A nanobody against a MoaD family protein from Synergistales

The target is a MoaD family protein from Synergistales, possibly one domain of a longer chain. Proteins of this family are small, with a ubiquitin-like fold, and typically carry sulfur for molybdenum cofactor synthesis.

Target sequence: MKVLFFATFRELAGRREDQAEASTVRELLEVLSRRYGRSFHDAVLKDGAMSDQVIVLVNGHHVAHLDGEETRLNPDDQVSIFPVIGGG

The binder is a nanobody of 118 residues, numbered sequentially along the chain shown.

Starting binder sequence: EVQLVESGGGLVQPGGSLRLSCTASGMIFNILTIGWYRQAPGNQRELAATIYNKNGLKYADSVKGRFTISRDKNTVYLQMNSLKPEDTAVYYCHLEKIDEEIGVYQYWGQGTQVTVSS

Computed backbone of the complex, before any changes:
């Protein structure tokens, strides 16, 4: 699927977008962490689970209101990754 | 800066009803979510109800069929019917605003106490 990086994630990934394959949001974050290294990993994962400092949208829908990190992904999906700013 | 002002909490008997309201001040565009979380003593803050992506609705399983969330512009309401002692908590208004260049901002109200007791 297509992955779009926003704000500070553009710096952590070194690009605005990428292509990746994964079955769930958590698996996607693991794949991207291996690709981009520890700084990316620490921004998206904590103790093997999705961090509360990252917001993930699947086709524009916030995954917290889907199945969270277990939200299933399809090859045609678009995933957008944002940092949490303030408050949290 | 966005500020959230809640009202409508209070003391009610089991089986009773309350209606919470929350008004977001300021010019707010690109609202991703707006809704209510609650925190009972000794527990973590949990989602009660939210409106996401204009028309999406999410309810905690513990409140489905009893609570109804609705929105009118910058004001969100939580109609709480058939209240139980287990619904006793501080209810917090929560808003997420998305900015593609900066990230997702999260705003919290100061909370309003709901107490369900005989």
């Amino acid at each position: 699927m297509k992955v779009l990086f926003f704000a500070t994630f553009r710096e952590l990934a070194g690009r605005r977008e990428d292509q990746a394959e994964a079955s769930t949001v958590r698996e996607l974050l693991e794949v991207l962490s291996r690709r981009y290294g520890r700084s990316f990993h620490d921004a998206v994962l904590k103790d093997g689970a999705m961090s509360d400092q990252v917001i993930v949208l699947v086709n524009g829908h916030h995954v917290a209101h889907l199945d969270g990190e277990e939200t299933r992904l399809n090859p045609d999906d678009q995933v957008s990754i944002f940092p949490v700013i303030g408050g949290g | 800066e966005v500020q959230l002002v809640e009202s409508g909490g209070g003391l009610v008997q089991p089986g009773g009803s309350l209606r919470l309201s929350c008004t977001a001040s300021g010019m707010i565009f690109n609202i991703l979510t707006i809704g209510w979380y609650r925190q009972a003593p000794g527990n973590q803050r949990e989602l009660a109800a939210t409106i996401y992506n204009k028309n999406g609705l999410k309810y905690a399983d513990s409140v489905k069929g009893r609570f109804t969330i609705s929105r009118d512009k910058n004001t969100v309401y939580l109609q709480m019917n058939s209240l139980k002692p287990e619904d006793t908590a501080v209810y917090y208004c929560h808003l997420e605003k998305i900015d593609e260049e900066i990230g997702v901002y999260q705003y919290w109200g100061q909370g309003t106490q709901v107490t369900v007791s005989s």

The site on the target has two characters. One part is greasy: F6, I55, L57, F82 and P83 on strands, with A7, V84 and I85 in adjoining loops. The other is polar and rich in histidine: G60, H61 and H62 in a loop, then A64, H65 and L66 on a helix. R10, on another helix, adds a positive charge. In the starting model, CDR3 of the binder covers the greasy part and pairs its V104 backbone with the target's P83 and I85, while CDR1 and CDR2 sit mostly over the histidines.

Every verdict on binding here is a computer's prediction, and the structures are computed too; nothing was measured. Each candidate is compared with the parent sequence, meaning the best design so far.

1. The first candidate combines N53R in CDR2 with E96S in CDR3. In the parent sequence, the N53 side chain hydrogen-bonds to the backbone of the target's G60, and E96 hydrogen-bonds to the target's H62. With N53R and E96S, the binder is predicted to hold the target less firmly, so the parent stays. Neither new residue keeps a steady contact, and the binder's L32 and T50 lose their packing on H62 and H65. Serine is probably too short to replace glutamate at H62, though the pair doesn't show which change costs more.

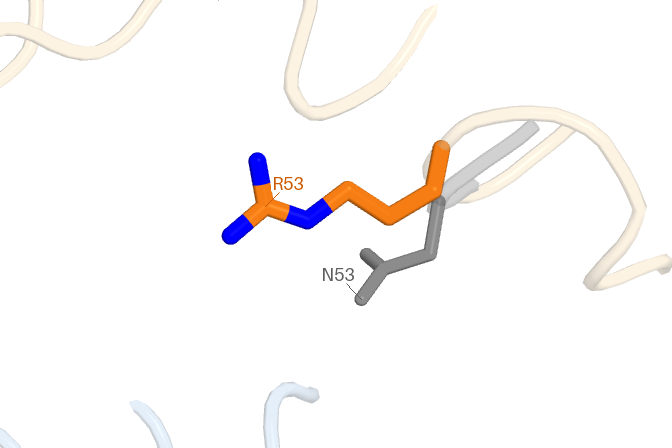
Close-up of N53R, the old binder laid onto the new pose, with the old side chain gray and the new one orange; target residues would be blue, but none is close enough to be drawn. Throughout, dashed lines are the polar contacts of just the one model drawn; a bond that most other predictions lack is treated as absent in the text.

2. Next come N53E in CDR2 and E101D in CDR3. N53 again starts with its bond to the G60 backbone, and E101 forms a salt bridge with the target's R10. The variant is predicted to be neither a better nor a worse binder than the parent sequence, which is kept. E53 has no steady contact, but D101 keeps the salt bridge. Position 101 probably needs the negative charge more than the exact length of glutamate.

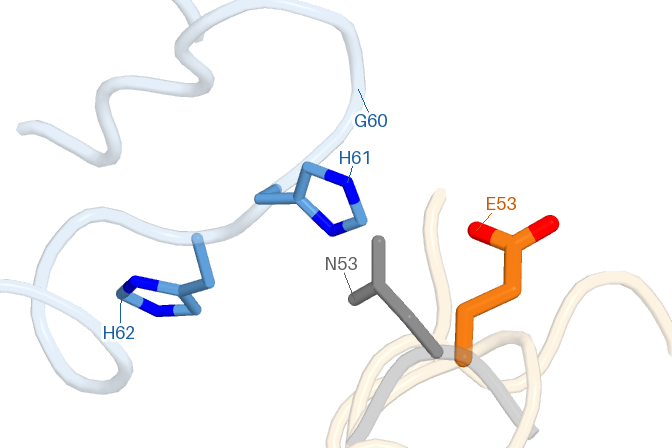
Close-up of N53E with the target's G60, H61 and H62.

3. This candidate has one change, I98T in CDR3. I98 packs against the target's F82. Predicted binding deteriorates after I98T, and the parent sequence stands. T98 still rests on F82, so the contact survives in kind. Threonine is more polar than isoleucine, which likely makes it a poorer partner for an aromatic ring.

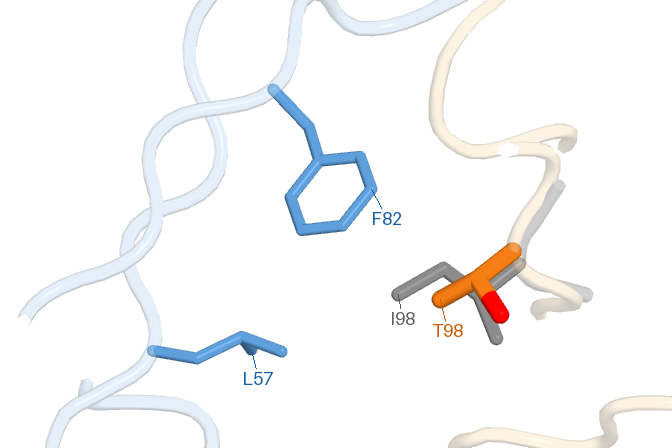
Close-up of I98T with the target's L57 and F82.

4. Here D99N and G103R are made together in CDR3. D99 only grazes the target's F82, while G103 lies lightly against A7, F82, P83 and I85. Relative to the parent sequence, the pair probably binds much worse by prediction, and it is not carried forward. The model gives no trustworthy placement of the variant, so new contacts can't be read. A plausible reason is bulk: arginine puts a long, charged side chain where glycine had none. The share due to D99N is unknown.

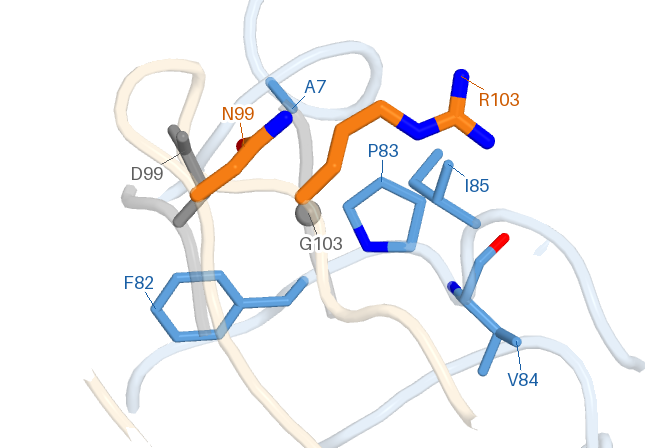
Close-up of G103R and D99N, the variant laid onto the earlier design's pose, with the target's A7, F82, P83, V84 and I85.

5. E96D and Y105H, both in CDR3, are tried together. E96 hydrogen-bonds to the target's H62, and Y105 packs on I85. With these changes, the binder is predicted to hold the target just as firmly, and the parent sequence remains. D96 now only brushes H62, while H105 still packs on I85. Aspartate keeps the acid but is shorter, which may explain its weaker reach.

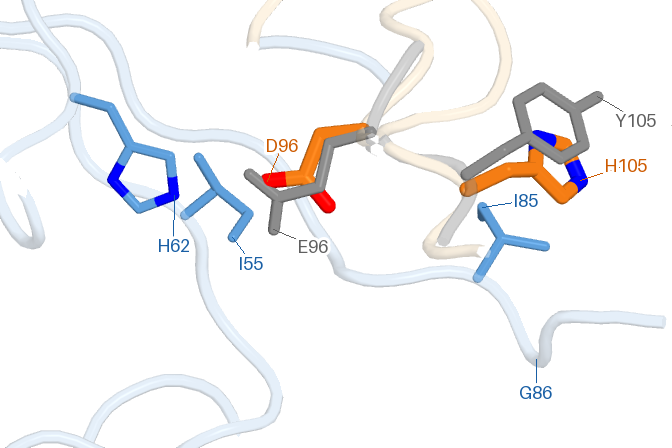
Close-up of Y105H and E96D with the target's I55, H62, I85 and G86.

6. This candidate joins Y52F in CDR2 to E96V in CDR3. Y52 packs on the target's H65, and E96 makes its usual bond to H62. The variant looks like a much worse binder than the parent sequence in the prediction, and it is dropped. No reliable pose comes with it, so the contacts can't explain the size of the drop. Valine can't hydrogen-bond to H62 through its side chain, which may contribute, but the two changes are not separated.

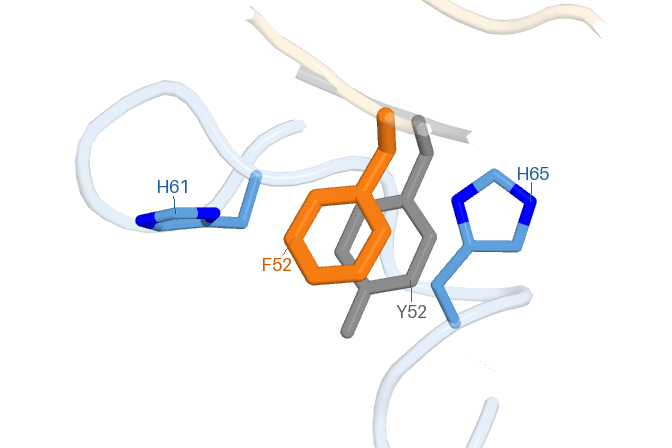
Close-up of Y52F with the target's H61 and H65.

7. E96R and I98W change two CDR3 positions already seen, where E96 bonds to the target's H62 and I98 packs on F82. Predicted binding deteriorates sharply, and the parent sequence is retained. Again the variant has no dependable pose. Arginine reverses the charge at 96 and tryptophan is far larger than isoleucine; either could disturb the fit, and the pair can't say which does.

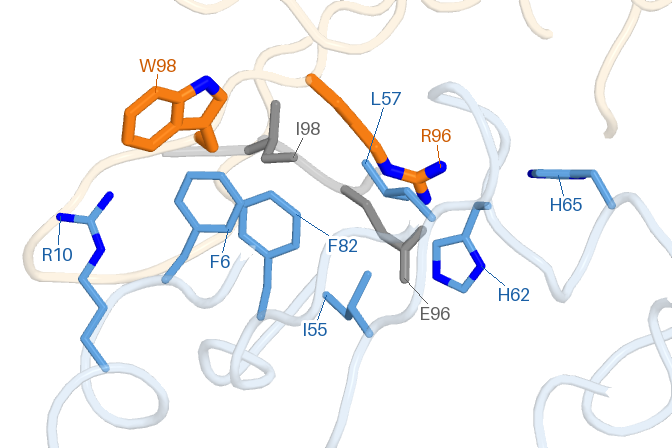
Close-up of I98W and E96R with the target's F6, R10, I55, L57, H62, H65 and F82.

8. G56D in CDR2 is paired with Y105M in CDR3. G56 has no steady contact with the target, and Y105 packs on I85. Relative to the parent sequence, the variant probably binds better by prediction, and both changes are carried forward. D56 comes just within reach of the target's H61, and M105 still packs on I85. Methionine is nonpolar and suits I85, but contacts this similar don't really account for the gain.

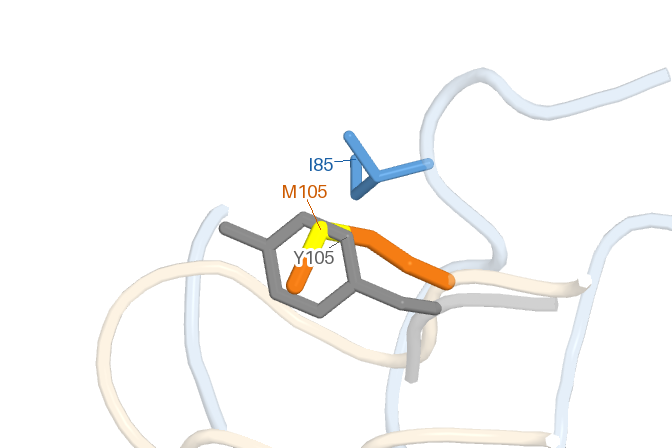
Close-up of Y105M with the target's I85.

9. On the new parent sequence, L32D in CDR1 is combined with K58L in CDR2. L32 packs on the target's L57 and H62, and K58 packs on H65. With this pair, the binder is predicted to hold the target less firmly, so the parent stays. D32 loses its steady contacts, L58 still packs on H65, and the binder's I98 gains contact with the target's L57. A charged aspartate is likely a poor match for greasy L57, though K58L may also matter.

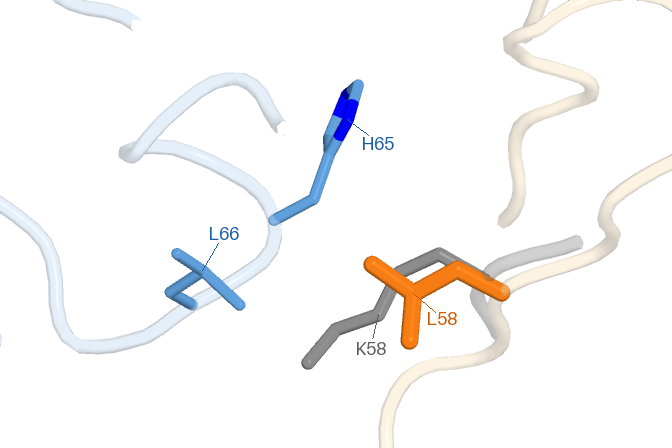
Close-up of K58L with the target's H65 and L66.

10. T50Y is a single change in CDR2, where T50 packs on the target's H65. The variant looks like a worse binder than the parent sequence, again as a prediction, and it is set aside. Y50 still packs on H65, so the listed contact doesn't explain the loss. Tyrosine is much larger than threonine and may crowd this spot.

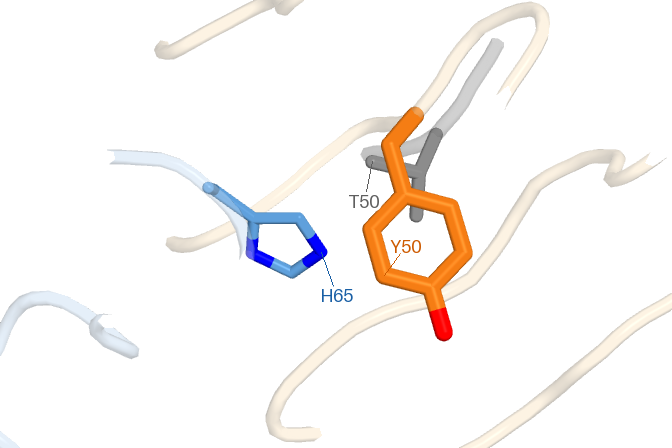
Close-up of T50Y with the target's H65.

11. G103Q and M105L are both in CDR3. G103 lies lightly against the target's A7, F82, P83 and I85, and M105 packs on I85. Predicted binding deteriorates badly, and the parent sequence is kept. There is no trustworthy pose to inspect. Glutamine adds bulk where glycine had no side chain, a likely source of trouble, but M105L was not tested apart from it.

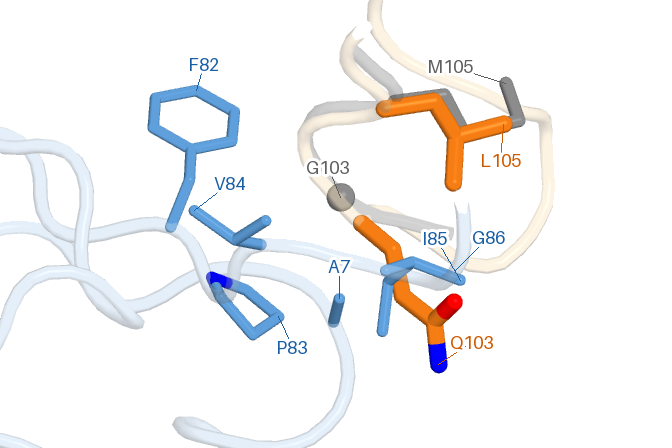
Close-up of G103Q and M105L, the variant laid onto the earlier design's pose, with the target's A7, F82, P83, V84, I85 and G86.

12. D99L stands alone in this candidate. D99, in CDR3, only grazes the target's F82. Relative to the parent sequence, the variant probably binds worse according to the prediction, and it goes no further. L99 also only grazes F82. The contacts therefore don't explain the loss; a greasy side chain that gains no new packing may simply be a poor exchange for a charged one.

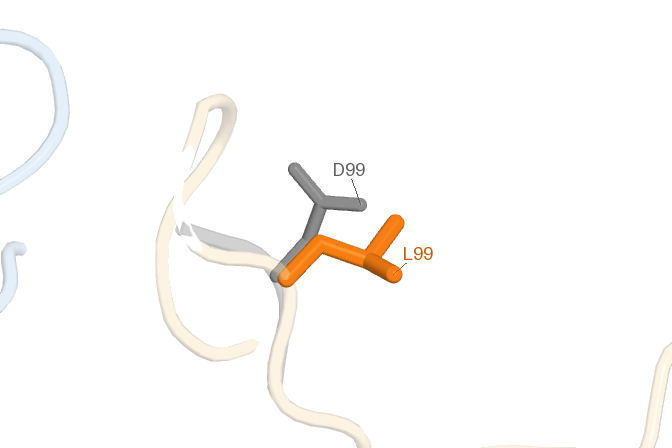
Close-up of D99L, with no target residue close enough to be drawn.

13. T33S is a small change in CDR1. T33 lightly touches the target's H62 and H65. With T33S, the binder is predicted to hold the target far more firmly, and the change joins the parent sequence. S33 itself has no steady contact. Instead, the binder's Y52 now packs on A64 and its K54 on G60 and H61, while T50 lets go of H65. Serine is slightly smaller, which may let CDR2 settle differently.

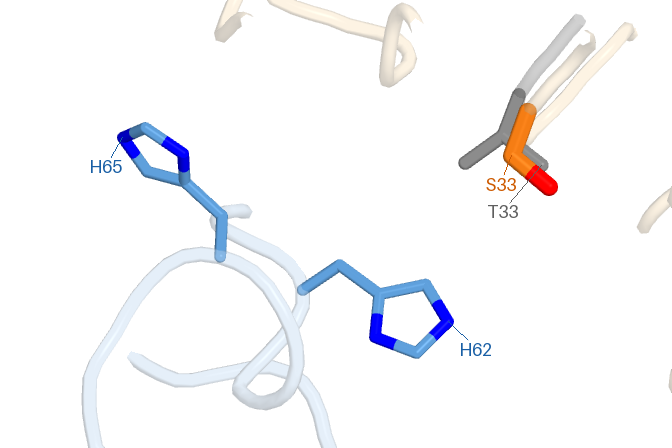
Close-up of T33S with the target's H62 and H65.

14. T50S returns to CDR2, where T50 now has no steady contact with the target. The variant looks like a worse binder than the parent sequence in the prediction, and the parent stays. S50 does gain a hydrogen bond to H65. However, the binder's K54 loses its packing on G60 and H61, and the backbone of the binder's own L57 loses a hydrogen bond to H65. Those losses may outweigh the single gain.

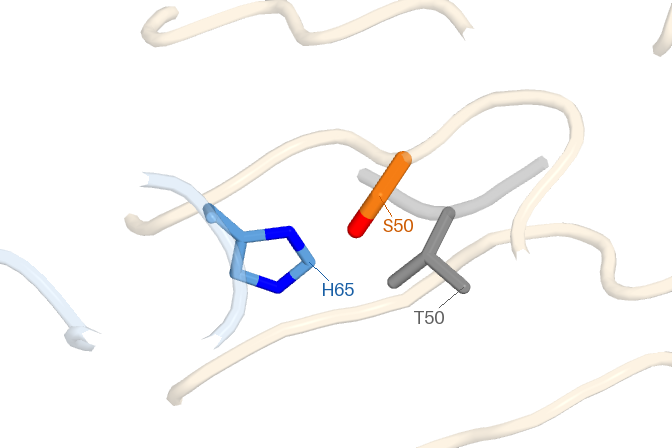
Close-up of T50S with the target's H65.

15. Now T50S is made together with Y52S. T50 still starts without a steady contact, while Y52 packs on the target's H62, A64 and H65. Predicted binding improves, and both changes are carried forward. S50 hydrogen-bonds to and packs on H65, and S52 also packs there. Yet N53 loses its bond to the G60 backbone, K58 its bond to the A64 backbone, and the binder's L57 backbone its bond to H65. The contacts alone don't explain the gain; less bulk over H65 may help. Since T50S alone fared worse, Y52S matters in its company.

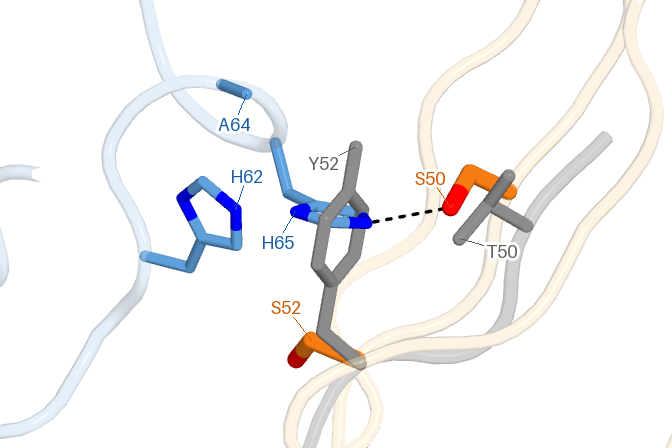
Close-up of Y52S and T50S with the target's H62, A64 and H65.

16. N55G and D56G place two glycines in CDR2. N55 has no steady contact, whereas D56 hydrogen-bonds to the target's H61 and packs on H65. Relative to the parent sequence, the pair probably binds worse by prediction, and it is not kept. G55 touches nothing steadily and G56 only brushes H65. Glycine has no side chain to replace aspartate's bond to H61, a likely part of the cost.

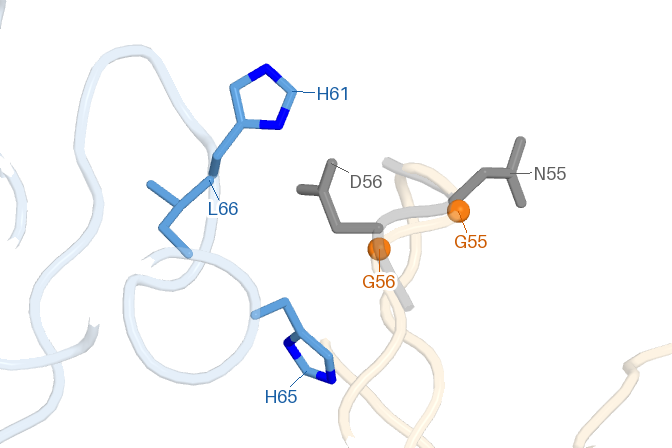
Close-up of D56G and N55G with the target's H61, H65 and L66.

17. L32A tests CDR1 with a single change. L32 packs on the target's H62. With L32A, the binder is predicted to hold the target less firmly, and the parent sequence remains. A32 barely reaches H62, although the binder's D56 gains packing on L66. Alanine is probably too small to fill leucine's place.

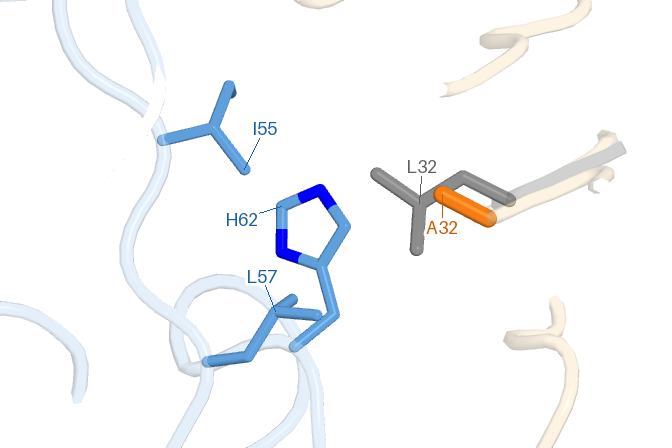
Close-up of L32A with the target's I55, L57 and H62.

18. E100L is a single change in CDR3. E100 packs on the target's F6, and its backbone pairs with that of A7. The variant is predicted to be neither a better nor a worse binder than the parent sequence, which is kept. L100 packs on both F6 and F82, but the backbone pairing with A7 is gone. The extra greasy contact may roughly offset that loss.

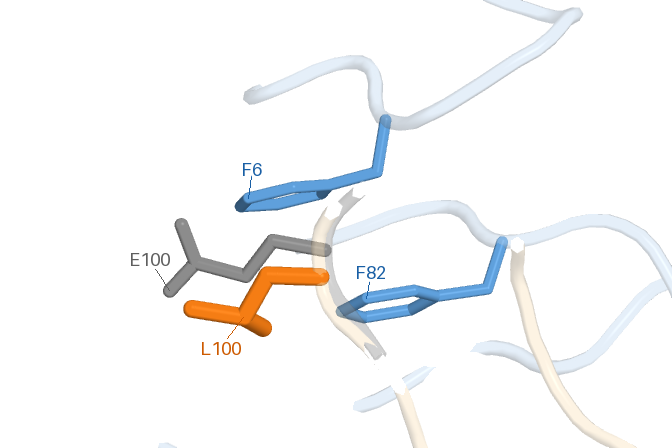
Close-up of E100L with the target's F6 and F82.

19. E96L and I102E change two CDR3 residues. E96 hydrogen-bonds to the target's H62, and I102 packs on I85. Predicted binding deteriorates, and the parent sequence stands. L96 only grazes I55 and H62, while E102 lies loosely near A7, P83 and I85; the binder's L32 gains packing on the target's L57. A charged glutamate is likely a poor match for I85, but the pair doesn't isolate its effect.

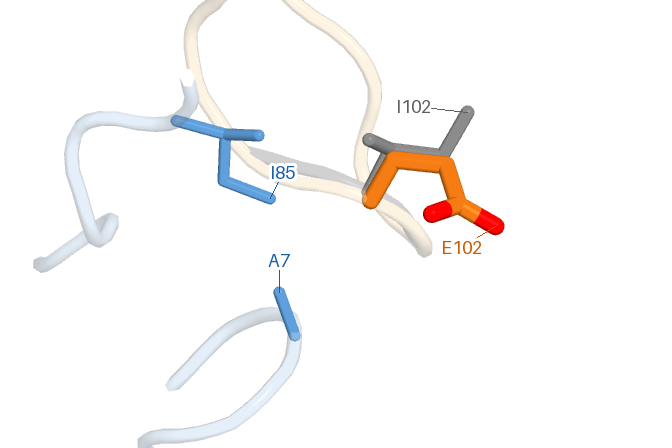
Close-up of I102E with the target's A7 and I85.

The best design is therefore the parent sequence after candidate 15, carrying T33S, T50S, Y52S, G56D and Y105M. It is predicted to bind far better than the starting binder.

Final binder sequence: EVQLVESGGGLVQPGGSLRLSCTASGMIFNILSIGWYRQAPGNQRELAASISNKNDLKYADSVKGRFTISRDKNTVYLQMNSLKPEDTAVYYCHLEKIDEEIGVMQYWGQGTQVTVSS

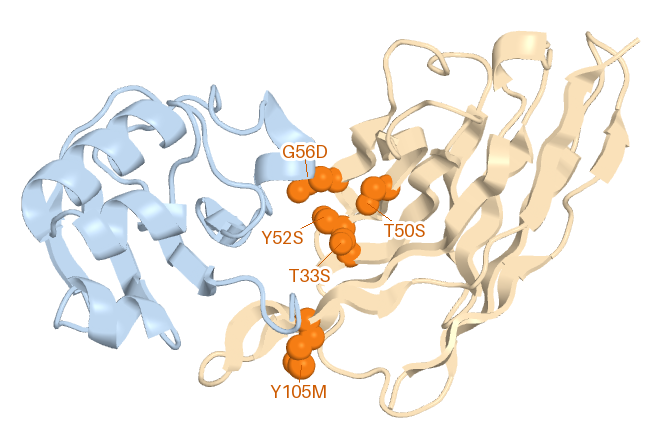
The whole final complex, with the target pale blue, the binder pale orange and the side chains that differ from the start shown as orange spheres.

For the greasy part of this target, the predictions favor a CDR3 with isoleucine at 98, facing F82. Threonine alone costs binding there, and tryptophan fails in a pair. Isoleucine also suits 102, against I85, though glutamate was tried there only with another change. V104 packs on I55 and F82 and pairs its backbone with P83 and I85; it was never varied. Glycine looks best at 103, since both larger replacements did very badly, each alongside a second change. Position 100 accepts glutamate or leucine.

For the polar part, an acid at 101 keeps the salt bridge with R10, and an acid at 96 suits H62. Aspartate at 96 was tolerated in a pair, while serine, valine, arginine and leucine all came with losses, never tested alone. Aspartate at 56 can reach H61, and losing it together with N55 was unfavorable. Leucine at 32 should stay, as alanine alone is worse.

Around H65, small side chains are favored: serine at 33, and serines at 50 and 52 together. Serine at 50 alone did not help, nor did tyrosine there in an earlier parent. What to avoid, then, is bulk at 103, lost acids at 96, and judging a change by its own contacts alone, because the largest predicted gain came from a residue that ends up with no steady contact at all.